The target is a DUF1659 domain-containing protein from Clostridium chauvoei.

Target sequence: MAATSELVKNSLKLSYLVGEKKTKTQSFKNIAESATDDQLVELSDGIEKLLAHSVETVRKEQIFKISKGI

Starting nanobody, numbered sequentially along the chain: QVQLQESGGGLVQPGGSLRLSCAASGRTSSVNGMGWFRQAPGKGREFVASILSILNSTDYTDSVKGRFTISRDNAKNTMYLQMNNLKPEDTATYYCARAKNPFPGTSPSDYDHWGQGTQVTVSS

In silico complex, binder last:
Amino acid sequence: MAATSELVKNSLKLSYLVGEKKTKTQSFKNIAESATDDQLVELSDGIEKLLAHSVETVRKEQIFKISKGI
Amino acid sequence: QVQLQESGGGLVQPGGSLRLSCAASGRTSSVNGMGWFRQAPGKGREFVASILSILNSTDYTDSVKGRFTISRDNAKNTMYLQMNNLKPEDTATYYCARAKNPFPGTSPSDYDHWGQGTQVTVSS
């Protein structure tokens, strides 16, 4: 028996300045498990073209469920 | 340069099924949305379905919901449209398209690359 791990939340977070010292974060919670970091950067670049603001940071947040074996 | 090629069209009886494929070649992007449109004679291109797979996001026009399923295999750079329970009103030339930006829209003007089309004919 062996413990298992399951990805249950995969989120992309983009942060950008909205003028005076304020940061806004836009979150995308249903990122495909197969998405690579290069693909996430490419997606953020495409989203940046739609925004009035430059993206300052790109973060990936992942939550896993760990299940005990028998 | 991006090239899109549809396949899988044909003649089918009402209630039948077809699976369309859209193979992409050239400088492709797996992060831009893609879509299927259809055009019956004498009409404009109508939105059918779209996918943005990196966000697990799909959209369908009301008349195909529950019957059509869009999917994408990023490793093969191929998009699919599974069409079940086909009806005579589904008869059209089906086009695949790539969105201008990551988010696919429901208007042809949201797309900048188009395939040549594949004919789907549903008749008894």
């Amino acid at each position: 028996m062996a413990a298992t791990s399951e990805l249950v939340k995969n989120s992309l977070k983009l942060s950008y300045l909205v003028g005076e010292k304020k940061t806004k974060t836009q979150s995308f919670k249903n990122i495909a498990e197969s998405a690579t970091d290069d693909q996430l950067v490419e997606l953020s670049d495409g989203i940046e073209k739609l925004l009035a603001h430059s993206v300052e940071t790109v973060r990936k947040e992942q939550i896993f469920k760990i299940s005990k074996g028998i | 340069q991006v090239q899109l090629q549809e396949s899988g069209g044909g003649l089918v009886q009402p209630g039948g099924s077809l699976r369309l494929s859209c193979a992409a070649s050239g400088r492709t992007s797996s992060v831009n949305g893609m879509g299927w449109f259809r055009q019956a004679p004498g009409k404009g291109r109508e939105f059918v379905a779209s996918i943005l797979s990196i966000l697990n996001s799909t959209d369908y026009t009301d008349s195909v919901k529950g019957r059509f399923t869009i999917s994408r295999d990023n490793a093969k750079n191929t998009m699919y449209l599974q069409m079940n329970n086909l009806k005579p009103e589904d008869t059209a030339t089906y086009y695949c398209a790539r969105a201008k930006n990551p988010f696919p829209g429901t208007s042809p003007s949201d797309y900048d690359h188009w395939g040549q089309g594949t004919q789907v004919t549903v008749s008894s």

All structures and outcomes here come from computational prediction, and real binding may differ.

If you make L55E in this binder, predicted binding to the target goes down. L55, in CDR2, rests against the target's F28 and I31, both hydrophobic. With glutamate there, the model finds no reliable way to place the binder, probably because burying a charge among nonpolar groups is costly. The starting design remains the incumbent, the best design so far.

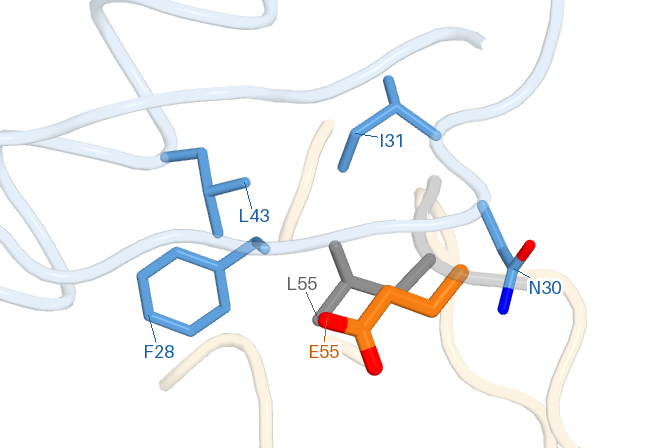
L55E near the target's F28, I31 and L43, with the old side chain in gray, the new one in orange and target residues in blue. Throughout, dashed lines are the polar contacts of just the one model drawn; the text goes by what most predictions agree on, which may be fewer bonds.

If I54K and P102L are tested together, the variant should come out behind the incumbent. I54, in CDR2, forms a backbone-to-backbone hydrogen bond with the target's A32 and nestles against A35, Q39 and L43. P102, in CDR3, meets the target's helical residues L43 and G46. The variant has no dependable pose. Lysine may bring charge into a sheltered spot, and losing proline may loosen CDR3, but this trial cannot separate the two.

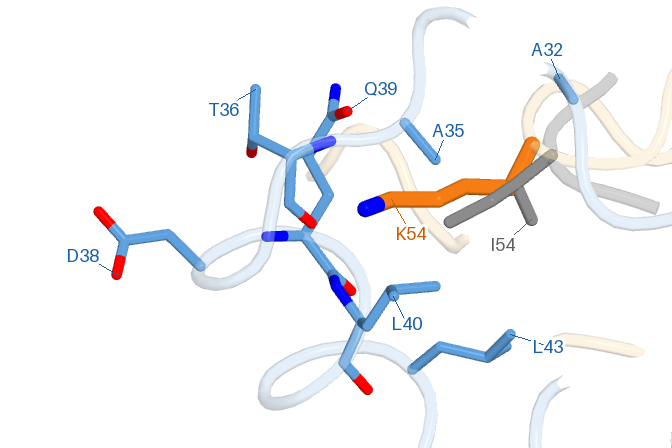
I54K, laid onto the earlier design's pose, near the target's A32, A35, Q39 and L43.

L55S, when placed in the incumbent, shifts predicted binding unfavorably. Serine is neutral, yet the binder's placement again becomes uncertain. A small polar side chain presumably cannot cover the target's F28 and I31 as leucine does, so avoiding charge is not enough.

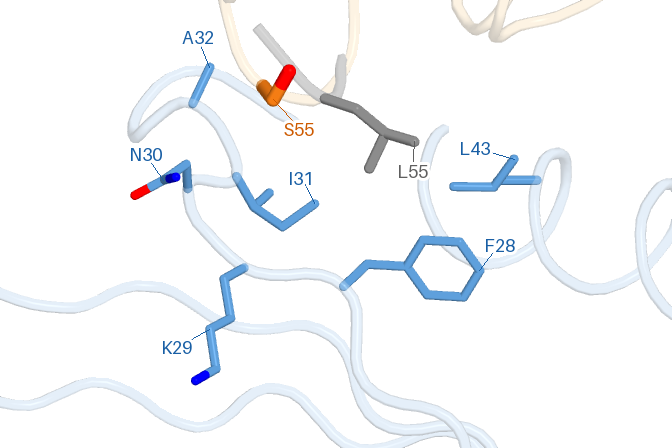
L55S near the target's F28, I31 and L43.

The next variant, S29H with I54T, is predicted to bind worse and is dropped. S29, in CDR1, hydrogen-bonds to the target's E42, and histidine is much bulkier. Threonine keeps the branching of I54 but offers less nonpolar surface to the target's A35 and L43. No trustworthy pose emerges, and either swap could be responsible.

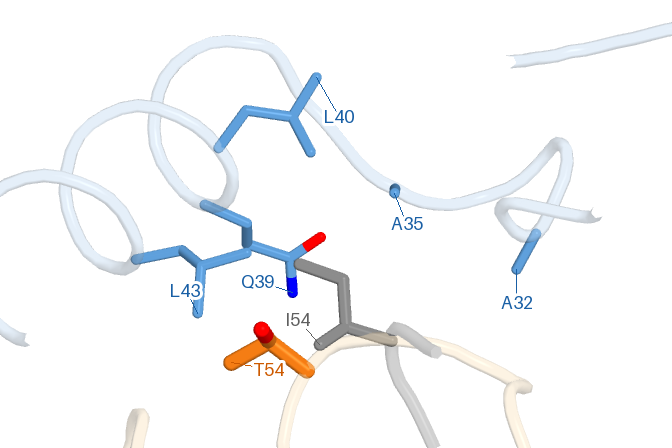
I54T near the target's A32, A35, Q39 and L43.

Modelling L55Q suggests poorer binding. Glutamine is uncharged and closer to leucine in size than serine is, but it too leaves the pose unresolved. Polarity is what all three replacements share, which suggests that the target's F28 and I31 need a hydrocarbon partner.

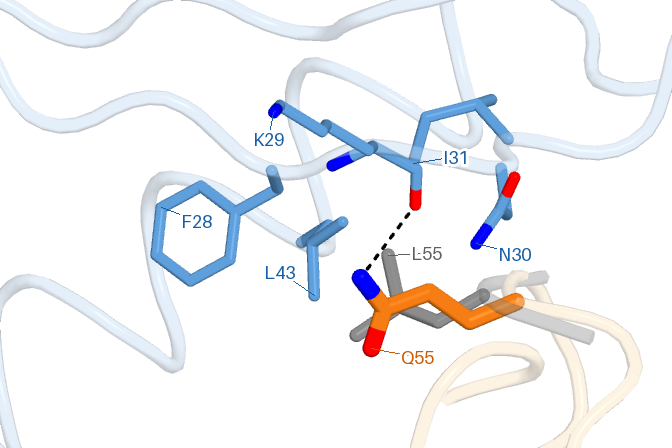
L55Q near the target's F28, I31 and L43.

Relative to the incumbent, S29A makes the predicted interaction neither stronger nor weaker. Removing the hydroxyl ends the hydrogen bond to the target's E42, which alanine only grazes, and the binder's S30 also loses its bond to the target's Q39. These bonds seem to be worth little on balance, perhaps because water can satisfy the same groups. With no gain, S29 stays.

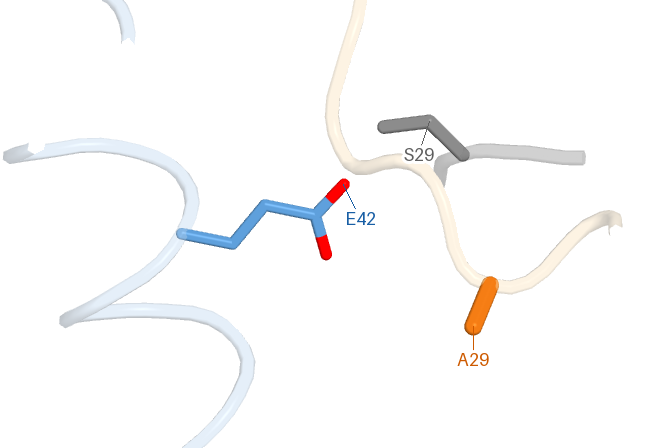
S29A near the target's E42.

If you make V31L, binding is expected to fall. The binder's V31, in CDR1, sits against Q39, E42 and L43 on the target's helix. Leucine is only one carbon larger and still hydrophobic, yet the model can no longer settle on a pose. The site may have room only for a compact side chain.

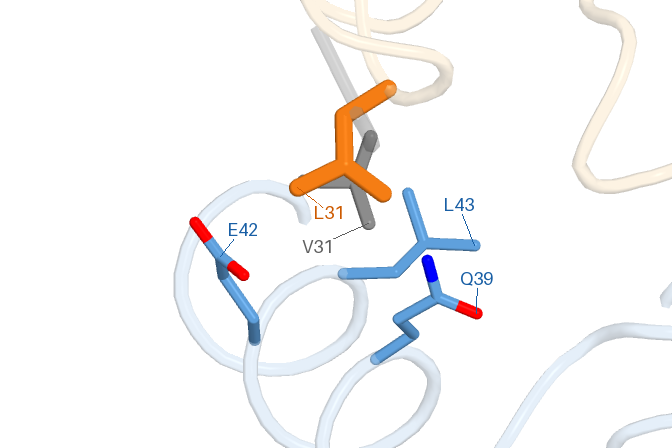
V31L near the target's Q39, E42 and L43.

If N56Q is tested, it should come out ahead of the incumbent. N56, in CDR2, hydrogen-bonds to the backbone of the target's N30 and touches A32. Glutamine preserves both interactions, adds a further hydrogen bond to N30 and lies against that residue. The extra methylene probably gives the same amide better reach along this target loop. N56Q is carried forward.

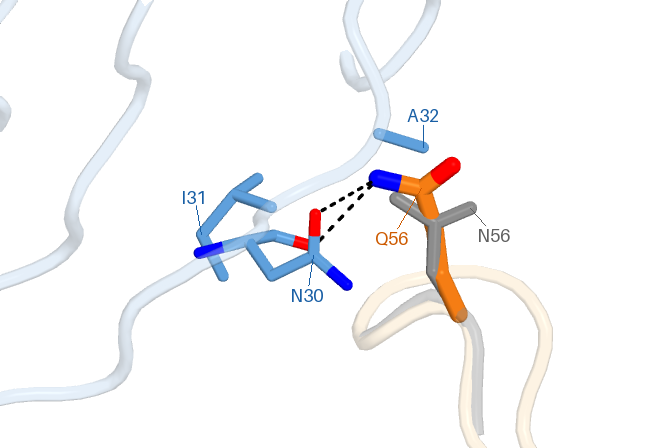
N56Q near the target's N30, I31 and A32.

S53W and N101P, when placed together in the incumbent, give a large favorable shift in predicted binding. S53, in CDR2, only brushes the target's A32, whereas tryptophan spreads over A32, A35 and Q39. In CDR3, N101 leans on the target's L50, while proline makes just a glancing contact with G46. Its neighbor P102 gives up the target's L43 and picks up I47 and L50, and the binder's Q56 eases away from the target's N30. The indole may cover unused surface while proline shapes the loop, though this trial cannot divide the credit. Both swaps are kept.

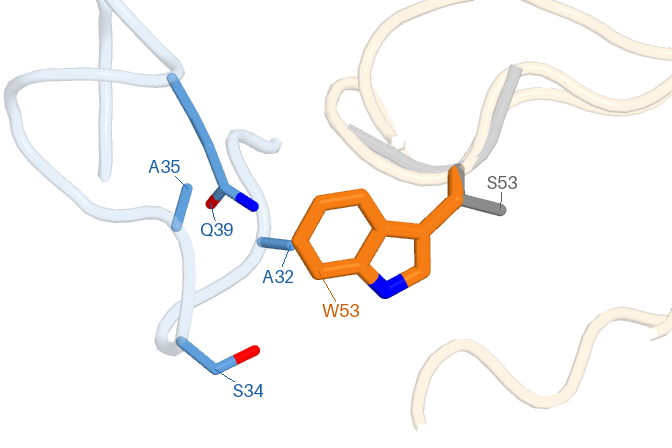
S53W near the target's A32, S34, A35 and Q39.

The S30A variant is a keeper, with better predicted binding. The binder's S30, in CDR1, hydrogen-bonds to the target's Q39, and alanine scarcely reaches it. Meanwhile W53 extends its contact to the target's S34. Since W53 also lies against Q39, removing the hydroxyl may let the ring settle better. Giving up a hydrogen bond can pay when it helps a neighbor fit.

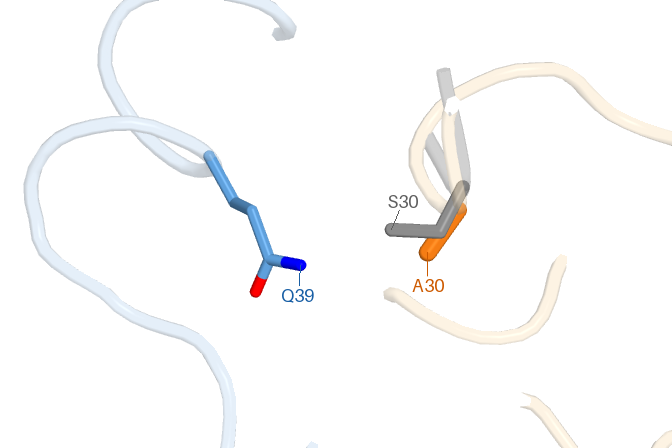
S30A near the target's Q39.

Modelling S29M points to poorer binding. Methionine forfeits the hydrogen bond to the target's E42 and finds no lasting contact of its own. The binder's V31 also loses the target's L43, and W53 loses S34 and Q39. Because alanine is tolerated here in the starting design, the likelier problem is a long side chain disturbing its surroundings. The incumbent keeps S29.

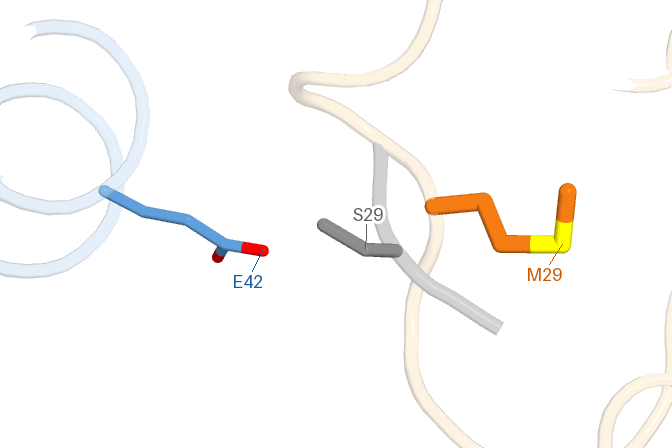
S29M near the target's E42.

Relative to the incumbent, I54V with F103L makes the predicted interaction much weaker. By now I54 contacts the target's A35, Q39, L40 and L43. Valine loses all of these and holds only the backbone bond to A32. F103, in CDR3, spans the target's F28, I47 and L50, but leucine reaches just L50. The binder's W53 also slips off the target's Q39. Both swaps shrink a hydrophobic side chain and plausibly leave gaps, although their separate costs are unknown.

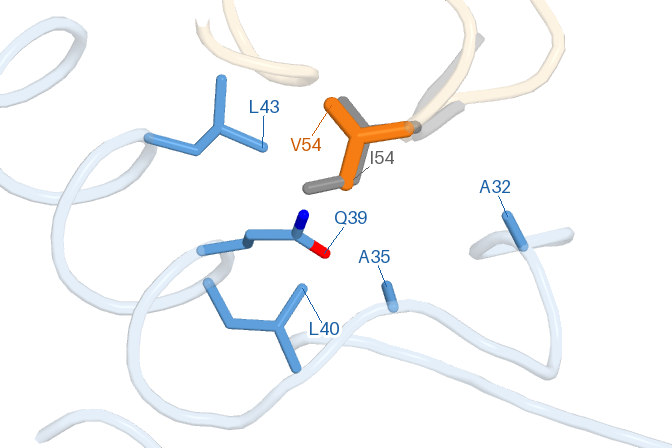
I54V near the target's A32, A35, Q39, L40 and L43.

If you make L55I and P102L together, predicted binding drops. In the incumbent, L55 fits against the target's F28, I31 and L43, while isoleucine merely skims N30, I31 and L43. Leucine at 102 keeps the target's G46 and I47 but trades L50 for L43. The binder's Q56 regains a hydrogen bond to the target's N30, yet F103 loses F28 and W53 loses S34. Shape appears to matter even among nonpolar residues, though neither swap can be blamed individually.

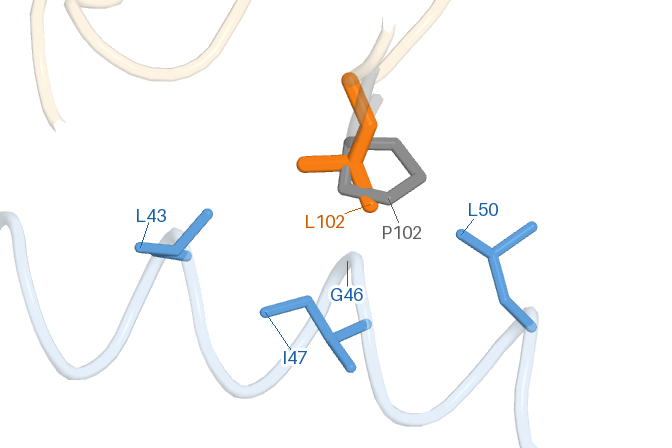
P102L near the target's L43, G46, I47 and L50.

If V31F is tested, it should land far behind the incumbent. Phenylalanine still meets the target's E42 and L43 but loses valine's contact with Q39, and over in CDR3, F103 loses the target's I47. As with leucine at this position, the extra bulk may keep the binder from seating closely on the helix.

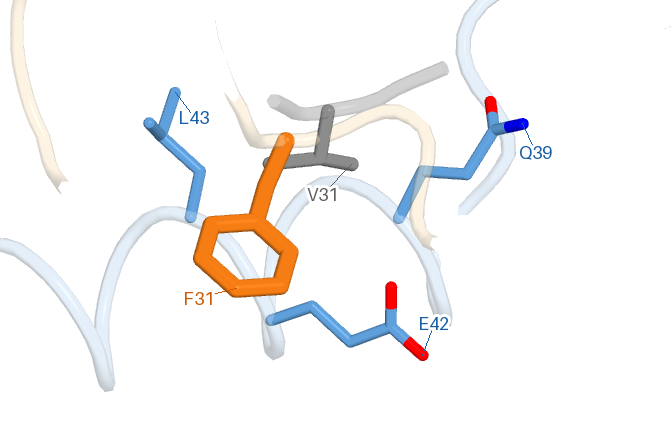
V31F near the target's Q39, E42 and L43.

W53S and Q56N, when placed in the incumbent, restore two starting residues and shift predicted binding sharply downward. Serine abandons tryptophan's coverage of the target's S34, A35 and Q39 and only brushes A32. Asparagine keeps the bond to the backbone of the target's N30 and the contact with A32, but no longer lies against N30. The binder's V31 also loses the target's L43. The earlier gain from N56Q alone suggests that position 56 explains part of the drop, and the lost tryptophan surface probably adds to it.

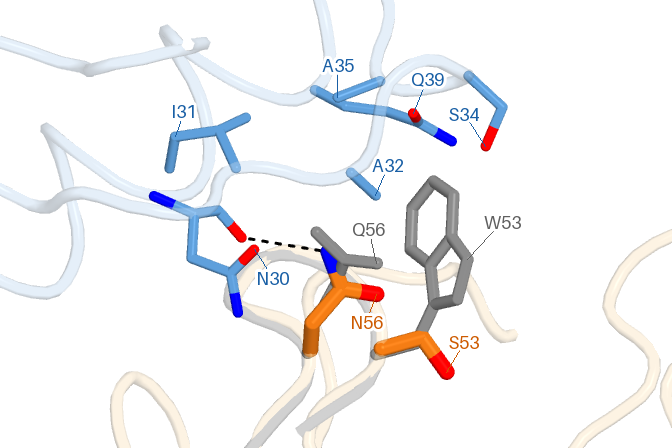
Q56N and W53S near the target's N30, A32, S34, A35 and Q39.

The P101N variant is predicted to bind worse and is set aside. Asparagine recovers its contact with the target's L50, whereas proline hardly touches even G46. However, the binder's P102 moves from the target's I47 back to L43, and W53 loses S34 and Q39. This single reversal shows that proline contributes in its own right, probably by restricting the CDR3 backbone so that other residues sit well.

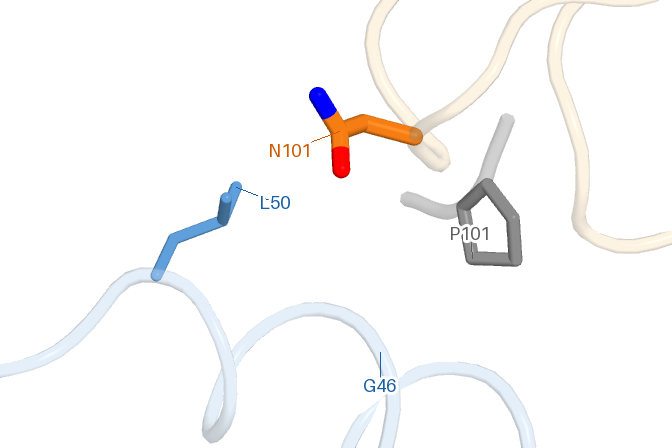
P101N near the target's G46 and L50.

Modelling I54L suggests much poorer binding. Leucine retains the backbone bond to the target's A32 and the contacts with A35, Q39, L40 and L43, so its own contacts do not explain the result. The visible change is next door, where W53 loses the target's S34, A35 and Q39. Isoleucine's particular length and branching may fill the site while leaving the tryptophan well positioned.

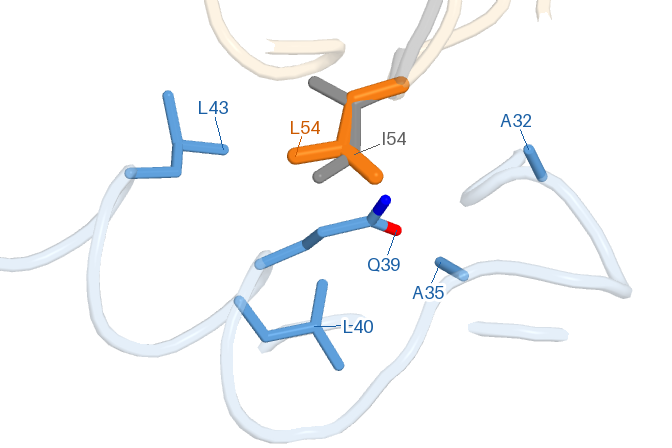
I54L near the target's A32, A35, Q39, L40 and L43.

Relative to the incumbent, F103Q makes the predicted interaction far weaker. Phenylalanine bridges F28 on the target's strand and I47 and L50 on its helix. Glutamine holds no consistent contact with the target, and the binder's W53 loses the target's S34. A flexible amide seems a poor substitute for a broad ring on this hydrophobic patch, in keeping with the smaller leucine's limited reach.

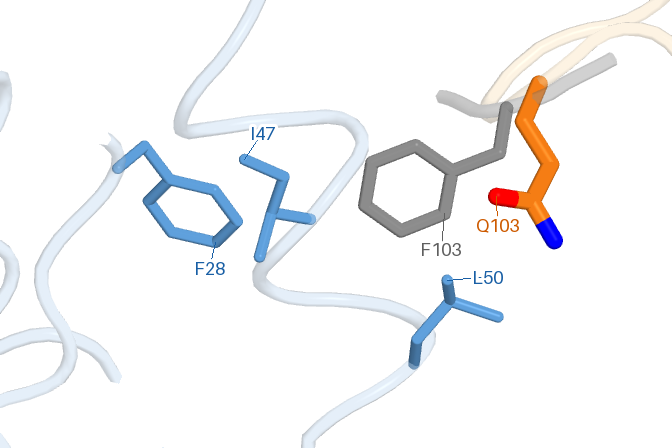
F103Q near the target's F28, I47 and L50.

The best design overall carries S30A, S53W, N56Q and N101P. It is predicted to bind far better than the starting nanobody, with moderate confidence in the modelled interface.

Final sequence: QVQLQESGGGLVQPGGSLRLSCAASGRTSAVNGMGWFRQAPGKGREFVASILWILQSTDYTDSVKGRFTISRDNAKNTMYLQMNNLKPEDTATYYCARAKPPFPGTSPSDYDHWGQGTQVTVSS

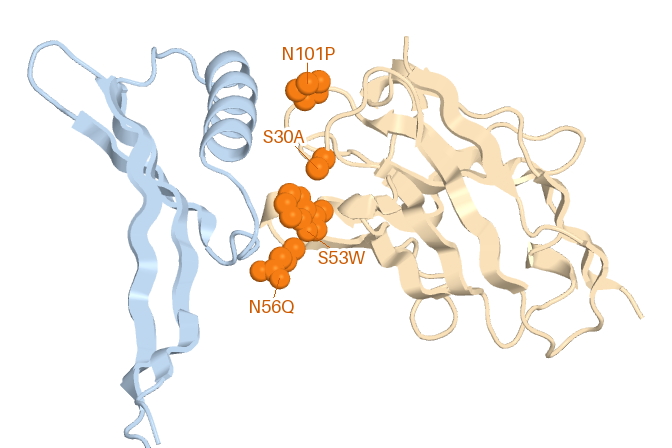
The final complex, with the target in pale blue, the binder in pale orange and the side chains that differ from the start as orange spheres.

The predictions favor a binder that covers the target's hydrophobic surface with closely fitted side chains. In CDR2, that means isoleucine at 54 against the target's A35, Q39, L40 and L43, with its backbone bonded to A32, and leucine at 55 against F28, I31 and L43. On either side, they favor a broad tryptophan at 53 over the target's A32, S34, A35 and Q39, and glutamine at 56, whose longer amide side chain reaches along the target's N30.

In CDR3, the preferred arrangement is an aromatic F103 across the target's F28, I47 and L50, with P102 against the helix and P101 apparently shaping the loop. In CDR1, small residues fare best: valine at 31 against the target's Q39, E42 and L43, alanine at 30, and serine or alanine at 29, where the hydrogen bond to E42 seems dispensable.

The predictions argue against polar side chains at binder positions 55 and 103, and against extra bulk at 29 and 31. Even a conservative swap deserves caution at 54, where leucine touches the same target residues as isoleucine yet is expected to bind much less well.